# Tuning a minibinder against a NifU family protein

The target is a NifU family protein from Caulobacteraceae, or possibly one domain of it: LSVIMDHFVSGAPLLRYENAADTHAPQEDDEITLEIKNLLDTRIRPAVAQDGGDILFDSFDHETGILRLRMRGACSGCPSSAATLKSGVEQMMRHYVPEVNAVEQVI

The starting binder is 69 residues long: SERDELLKIAKEILRRFAENGGDEKEVEFFIKFLESAPSPGMLRILFEFFLEIFLDELKKKGEKKAKNN

Co-folded model of the target and the binder:
Amino acid sequence: LSVIMDHFVSGAPLLRYENAADTHAPQEDDEITLEIKNLLDTRIRPAVAQDGGDILFDSFDHETGILRLRMRGACSGCPSSAATLKSGVEQMMRHYVPEVNAVEQVI
Amino acid sequence: SERDELLKIAKEILRRFAENGGDEKEVEFFIKFLESAPSPGMLRILFEFFLEIFLDELKKKGEKKAKNN
């Protein structure tokens, strides 16, 4: 049994274990998406985390300028808090990243 | 209350930006936005966002004024 587990683990998935696909998955991110993620990670997420929440990048639609974010934690369960935070994030994004026209919450 | 105390401080600071070259309409918009914050934590988050925006705006205006002088 242990021999089978060792073979199964080392033969297929773990042979590629240095291939950190989770850390390299978004290779198609363009410059605008990288700016969005940088602003999110350096300014927005730290401020939100102080209140017990989090905001995660979902997608950015280049044609419409709509940025989609997922809200987690203390801010996700109350509609008024989520709407307020979304609007504040929208102001930050539009100021620093002009390509963003609006922010939407993804369920 | 903590929220009310934070709001008073935030309004005073934001009004200073309007007095020092900030856009008065934008400042009043953000003040009303802060008044709607449901908790001290949310108010603090929004104030941090608006403060960064206004500081960046004032920096850009200062650079423009120095260039014109």
């Amino acid at each position: 049994l242990s021999v089978i587990m060792d073979h199964f683990v080392s033969g297929a998935p773990l042979l590629r274990y240095e291939n950190a696909a989770d850390t390299h998955a978004p290779q198609e991110d363009d410059e605008i998406t990288l700016e969005i993620k940088n602003l999110l990670d350096t300014r927005i997420r730290p401020a939100v985390a102080q209140d017990g929440g989090d905001i995660l990048f979902d997608s950015f639609d280049h044609e419409t300028g709509i940025l989609r974010l997922r809200m987690r934690g203390a801010c996700s369960g109350c509609p008024s808090s989520a709407a307020t935070l979304k609007s504040g994030v929208e102001q930050m994004m539009r100021h620093y990243v002009p390509e963003v026209n609006a922010v939407e919450q993804v369920i | 209350s903590e929220r009310d105390e934070l709001l008073k401080i935030a309004k005073e600071i934001l009004r200073r930006f309007a007095e020092n070259g900030g856009d008065e309409k934008e400042v009043e918009f953000f003040i009303k936005f802060l008044e709607s914050a449901p908790s001290p934590g949310m108010l603090r988050i929004l104030f941090e966002f608006f403060l960064e925006i206004f500081l960046d705006e004032l920096k850009k205006k200062g650079e423009k004024k120095a260039k014109n002088n």

The site is a helical surface of the target. It has a largely hydrophobic patch formed by I44, A47, V48, L85, G88, V89 and M92, bordered by more polar residues such as R43, D51, S81, T84, S87, Q91, H95 and Y96. The binder covers it mainly with helix 3, supported by helix 2.

All structures and binding outcomes here come from computation, and none has been measured. Each candidate is made from the running best, initially the starting binder, and compared with it. Substitutions always refer to the binder.

## 1. I45V+E52K+I53M

In helix 3, I45 rests on the target's A47, V48 and D51, and I53 on Q91, M92 and H95. Binder E52 forms a salt bridge with target R43 and a backbone hydrogen bond to Y96. Does I45V+E52K+I53M gain or lose affinity?

It loses a great deal of predicted affinity and is dropped. No reliable bound structure emerges. Lysine may repel R43, but that effect cannot be separated from the other substitutions.

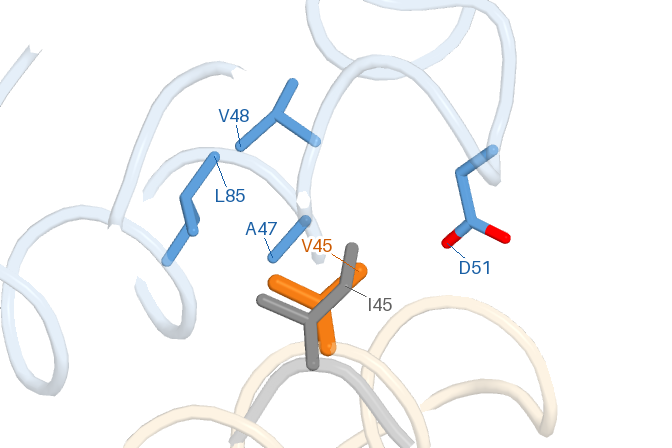
I45V near target A47, V48, D51 and L85, with the old side chain in gray, the new one in orange and target residues in blue. In every panel, a dashed line is a polar contact in that particular model; the text goes by what most predictions agree on, which may be fewer bonds.

## 2. F29M+F50V

Binder F50, in helix 3, lies against target Q91, which F29 in helix 2 only grazes. Is binding increased, decreased or unchanged by F29M+F50V?

Predicted binding is sharply decreased, so the starting binder stays. The complex is too uncertain to read contacts from, though valine may be too short to replace the ring against Q91.

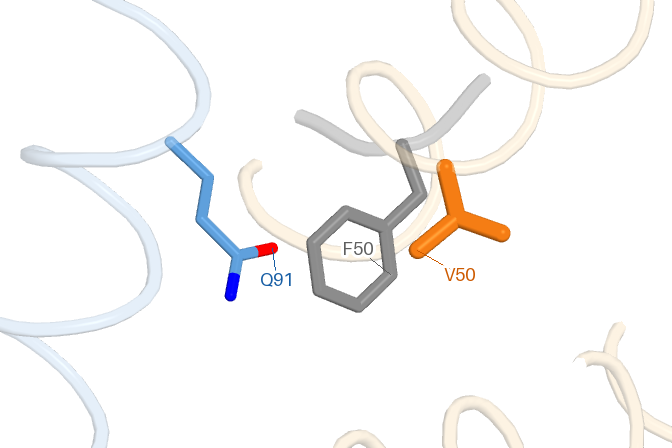
F50V beside target Q91.

## 3. F33L+F49I

Binder F33 touches target S87 from helix 2, while F49 in helix 3 sits among the target's I44, G88, V89 and M92. Would F33L+F49I help or hurt?

It is predicted to hurt and is set aside. L33 still touches S87, but I49 keeps only G88 and M92, and binder F50 leaves target Q91. The likelier culprit is F49I: glycine has no side chain, so G88 offers room that a broad ring may fill better.

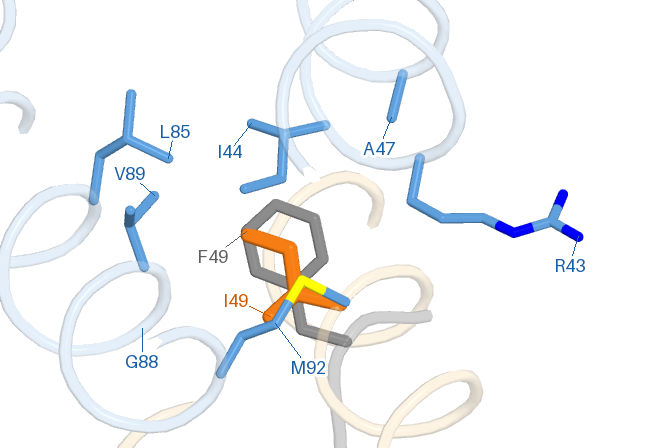
F49I among target R43, I44, A47, L85, G88, V89 and M92.

## 4. F33I

Here the helix 2 phenylalanine that touches target S87 changes alone. What's the verdict on F33I?

Favourable: predicted binding improves, and this becomes the running best. I33 reaches target Q91 as well as S87. Binder S36 gains hydrogen bonds to target T84, and binder F50 now meets target G88. The compact, branched side chain may let helix 2 settle more snugly against the target.

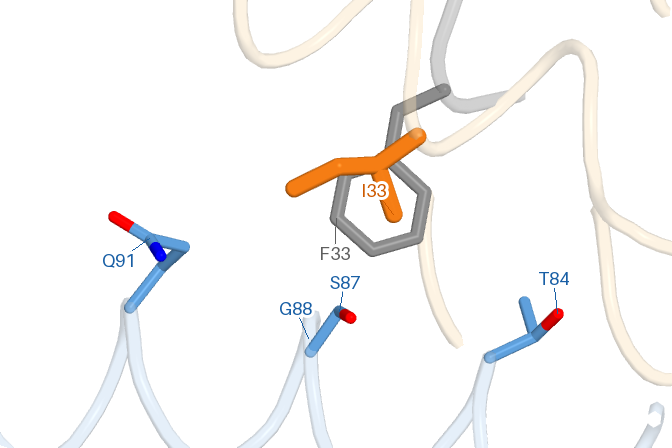
F33I with target T84, S87, G88 and Q91.

## 5. M42L

Early in helix 3, M42 contacts the target's S81 and L85. Does M42L compromise recognition?

Yes, severely in the prediction, and methionine stays. L42 touches only L85, and the binder shifts. Its S39 gains a hydrogen bond to target D51, but its I45 leaves D51 and its F49 leaves target I44 and A47. In this sequence, the cost may come from the whole binder seating differently.

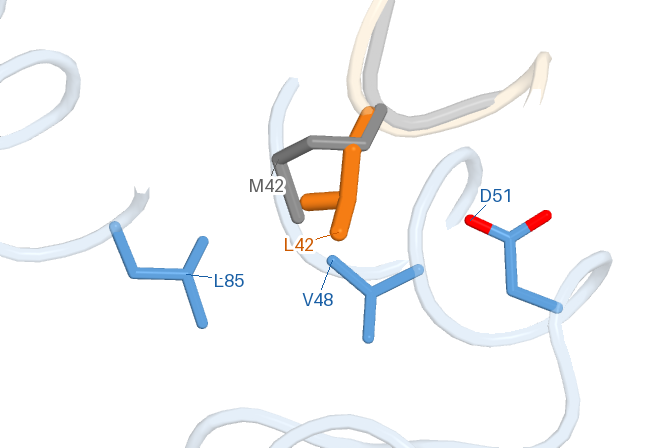
M42L near target V48, D51 and L85, with the old binder laid onto the new pose.

## 6. I53V

Binder I53 spans the target's Q91, M92 and H95 from helix 3. Would you agree that I53V makes a better binder?

The prediction disagrees: it binds worse and is not kept. Valine, one carbon smaller, holds M92 and H95 but misses Q91. Target G88 also loses binder F49 and meets binder L46 instead, suggesting that isoleucine's extra reach supports the neighbouring packing.

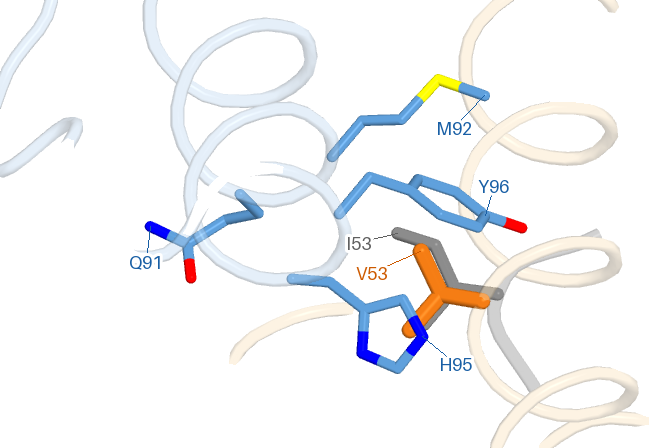
I53V with target Q91, M92, H95 and Y96.

## 7. E57R

Farther along helix 3, E57 leans on target H95. Does reversing its charge with E57R gain or lose affinity?

Neither; predicted affinity is about the same, and the running best stands. Arginine also lies against H95, so this contact probably depends little on charge.

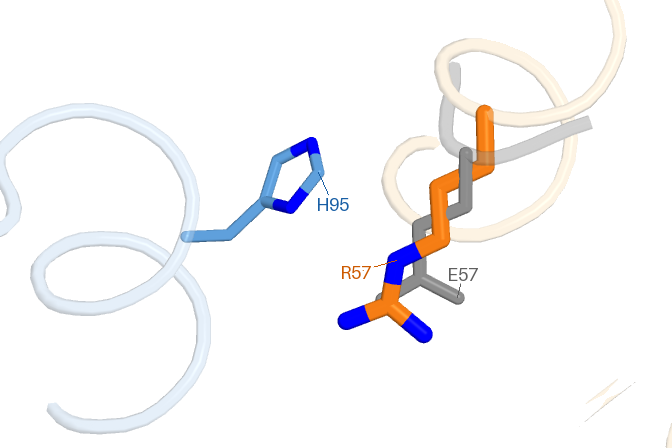
E57R beside target H95.

## 8. S36D

In helix 2, S36 hydrogen bonds to target T84 through both backbone and side chain. Does S36D increase binding, decrease it or leave it unchanged?

Computed binding is essentially unchanged, and serine stays. Aspartate loses the hydrogen bonds and merely brushes T84. Those bonds may be worth little, as often happens where water can take their place.

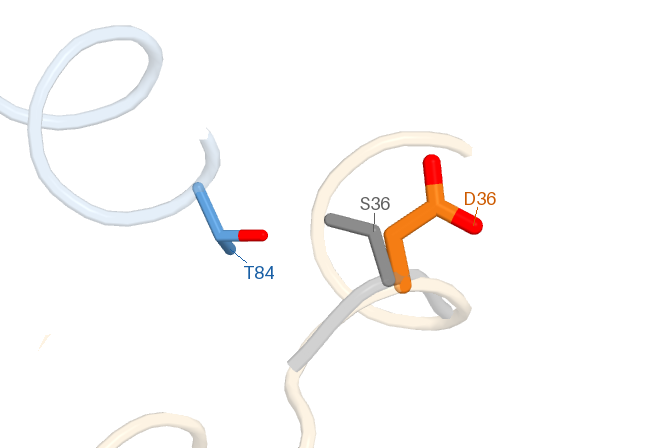
S36D beside target T84.

## 9. F29I+P40A+I53V

Binder F29 now rests on target Q91, and binder I53 on Q91, M92 and H95. P40, at the start of helix 3, has no lasting contact. Would F29I+P40A+I53V help or hurt?

It hurts the modelled interaction and is discarded. I29 keeps Q91 and A40 stays clear of the target, but V53 again misses Q91. Binder F49 loses target G88, and binder E52 loses a hydrogen bond to target Y96. Given its effect alone, I53V could account for the decline.

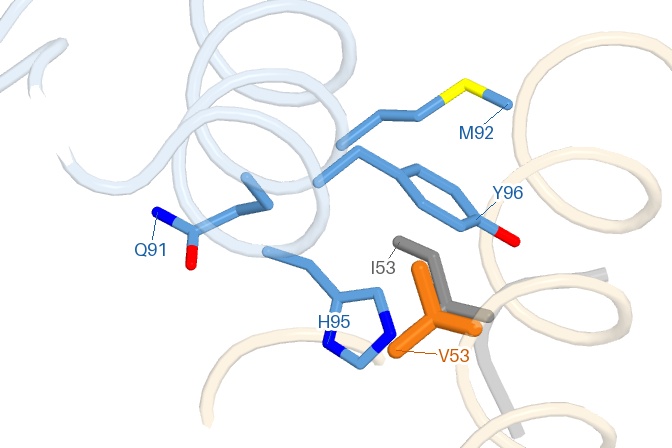
I53V near target Q91, M92, H95 and Y96.

## 10. F30M+I33F

Both F30 and I33 in helix 2 touch target Q91, and I33 also meets S87. What's the verdict on F30M+I33F?

Strongly unfavourable, with much weaker predicted binding, so neither is kept. M30 makes no stable contact and F33 touches only S87. Binder S36 loses its bonds to target T84, and binder P38 leaves target S81. Undoing F33I probably explains part of the loss, and removing the ring at 30 may add to it.

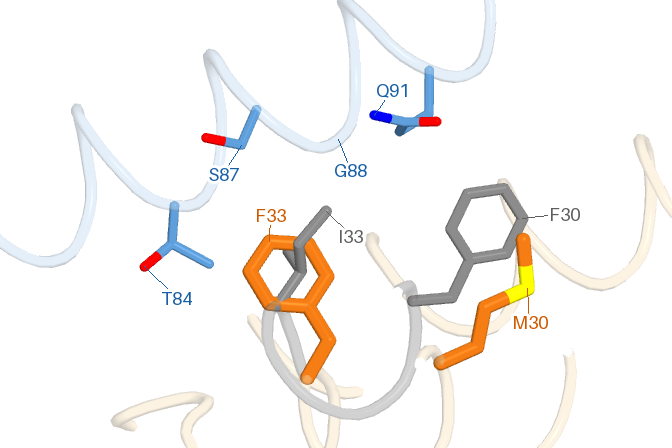
F30M+I33F with target T84, S87, G88 and Q91.

## 11. D56F

In helix 3, D56 hydrogen bonds to target H95 and lies against Y96. Does D56F compromise recognition?

Yes, predicted recognition suffers badly, and aspartate stays. Phenylalanine still touches Y96 but cannot make the hydrogen bond. Binder E57 picks up a bond to H95, apparently without compensating. Position 56 seems to suit a small polar partner for the histidine better than a bulky ring.

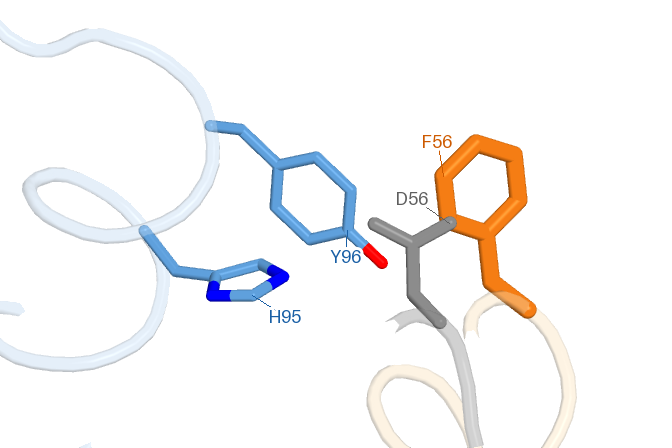
D56F with target H95 and Y96.

## 12. S36K+I53V

Binder S36 bonds to target T84, while binder I53 covers the target's Q91, M92 and H95. Is it fair to call S36K+I53V a better binder?

No, it is predicted to bind far worse and is dropped. K36 retains only the backbone bond, and V53 has no persistent contact. Binder L46 replaces F49 against target G88, and binder F50 leaves Q91. The loss exceeds that of I53V alone, so lysine may aggravate already weakened packing.

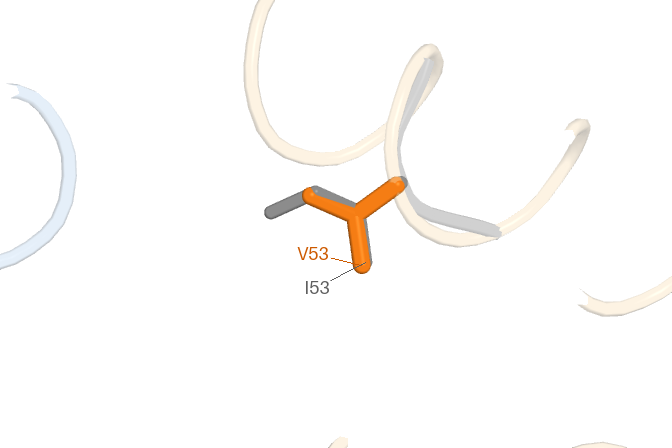
I53V with the old binder laid onto the new pose and no target residue near enough to draw.

## 13. P38I+I45V

P38, in the loop before helix 3, touches target S81, and binder I45 meets target A47 and D51. Does P38I+I45V gain or lose affinity?

It loses heavily in predicted affinity and goes no further. The binder shifts, putting I38 on target C78 and V45 on A47 and M92. Binder S39 gains a hydrogen bond to D51, but M42 leaves target S81 and F49 leaves target I44 and A47. A loop freed from proline's constraint, a smaller residue at 45, or both could be responsible.

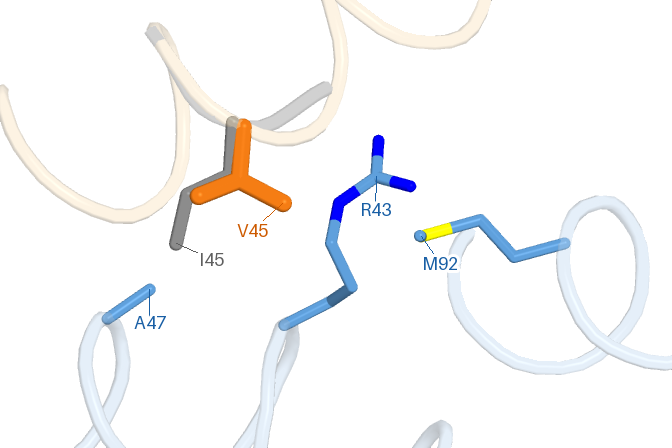
I45V near target R43, A47 and M92, with the old binder laid onto the new pose.

## 14. F30Y+M42I+E48K

Binder F30 touches target Q91, and binder M42 touches S81 and L85. E48, in helix 3, only skims target A47 and Q50. Is binding increased, decreased or unchanged by F30Y+M42I+E48K?

Predicted binding is increased, and all three enter the running best. Y30 keeps Q91, I42 keeps S81, and K48 skims A47. Binder F29 eases off Q91, while binder E52 packs less closely on target R43 and bonds to Y96 through the backbone instead. These contacts do not explain the gain, and no single substitution can take the credit.

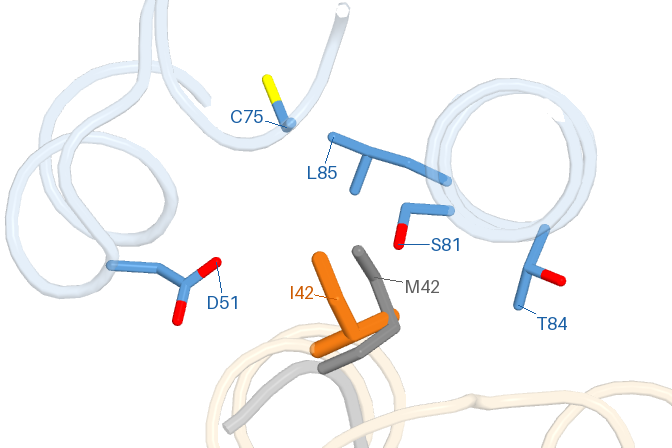
M42I among target D51, C75, S81, T84 and L85.

## 15. E12R+F29I

E12 in helix 1 has no regular contact with the target, and binder F29 now just grazes target Q91. Would E12R+F29I help or hurt?

Neither, really: predicted binding is about level, and the running best stands. Neither new residue engages the target. Binder I33 regains Q91 while binder L46 leaves target T84. Both substituted positions seem peripheral in this design.

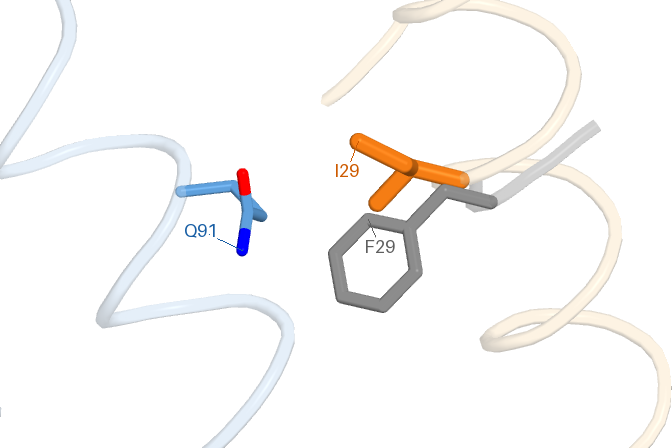
F29I near target Q91.

## 16. G41L+F50I+E52I

Along helix 3, G41 scarcely reaches target D51, F50 covers target G88 and Q91, and E52 has its salt bridge to R43 and backbone bond to Y96. What's the verdict on G41L+F50I+E52I?

Very unfavourable: modelled binding is far weaker, and the candidate is dropped. L41 meets D51 and I52 meets target R43 and M92, but the salt bridge is gone and I50 loses hold of the target. Among other rearrangements, binder S36 loses a hydrogen bond to target T84. The new hydrophobic contacts, partly against charged residues, probably cannot replace the ring and the charge pair.

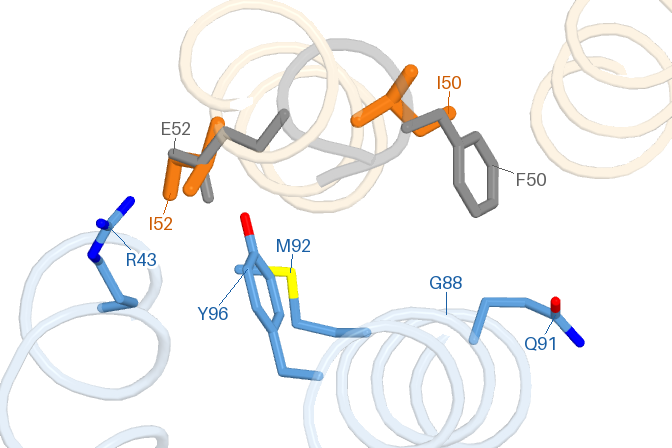
F50I+E52I with target R43, G88, Q91, M92 and Y96.

## 17. S36K+I53V+E57M

Binder S36 bonds to target T84. Binder I53 touches the target's Q91, M92 and H95, sharing that histidine with E57. Does S36K+I53V+E57M compromise recognition?

Yes, predicted recognition weakens, so none is kept. K36 retains just the backbone bond, and M57 stays on H95. V53 misses Q91 and binder F49 once more loses target G88, which points to valine as a likely cause.

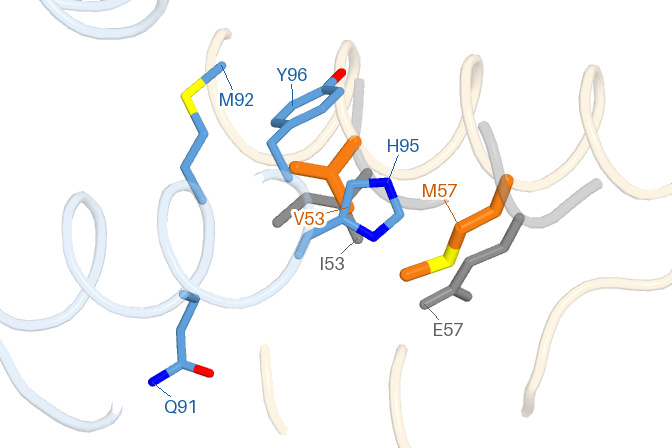
I53V+E57M with target Q91, M92, H95 and Y96.

## 18. I42L+F54L

In helix 3, I42 touches target S81, while F54 makes no sustained contact. Would you agree that I42L+F54L makes a better binder?

The prediction agrees: it binds better and becomes the running best. L42 spans the target's S81, T84 and L85, and binder F29 returns to target Q91. Some contacts lapse, including binder L46 on T84 and the backbone bond from binder E52 to target Y96. Leucine's wider coverage may help, but it fares badly in candidate 5. Its value probably depends on the surrounding sequence, which now includes Y30, K48 and L54.

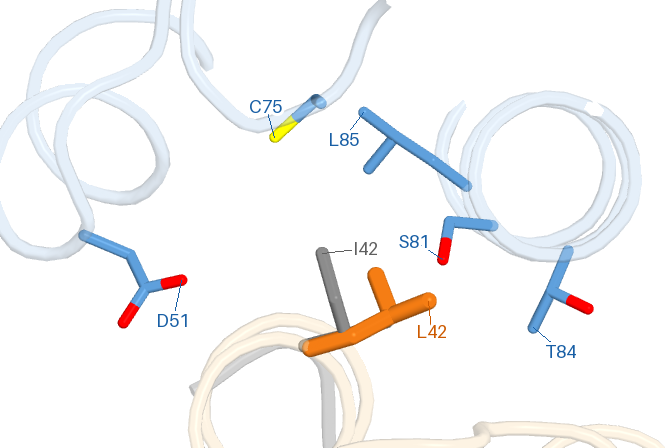
I42L among target D51, C75, S81, T84 and L85.

## What this target wants from a binder

The overall best is candidate 18: SERDELLKIAKEILRRFAENGGDEKEVEFYIKILESAPSPGLLRILFKFFLEILLDELKKKGEKKAKNN

It carries F30Y+F33I+M42L+E48K+F54L and is predicted to bind far better than the starting binder, with a confidently modelled interface.

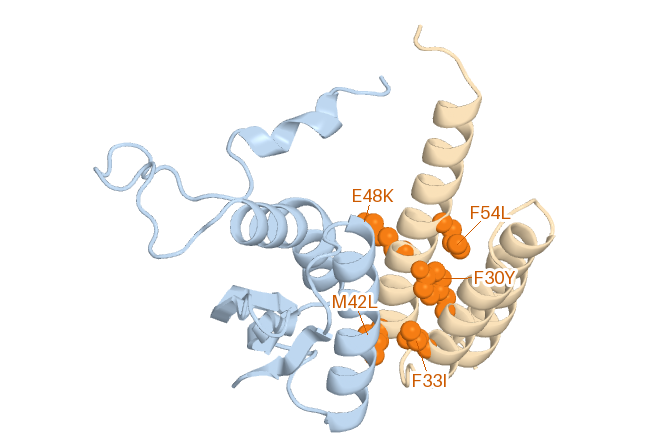
The final complex, with the target in pale blue, the binder in pale orange and side chains that differ from the start as orange spheres.

The predictions favor substantial hydrophobic side chains along helix 3. Binder F49 covers the target's I44, A47, G88, V89 and M92, with F50 beside it on G88 and Q91. Binder I45 lies over target V48 and D51, and binder I53 reaches Q91, M92 and H95. Of these positions, only 53 is tested alone, so the case for the others is less direct.

Around that core, the predictions favor aspartate at 56 to hydrogen bond with target H95, and probably glutamate at 52 to pair with target R43. In helix 2, isoleucine beats phenylalanine at 33, and the better designs keep an aromatic ring at 30 against target Q91. Position 42 takes a hydrophobic residue near target S81 and L85, with the best choice apparently depending on context. Positions 12, 29, 36 and 57 tolerate at least some change.

The changes to avoid, by these predictions, are shortening I53, putting a bulky hydrophobic ring at 56, and combinations that trim the binder's I45, F49 or F50 or give up the salt bridge to target R43.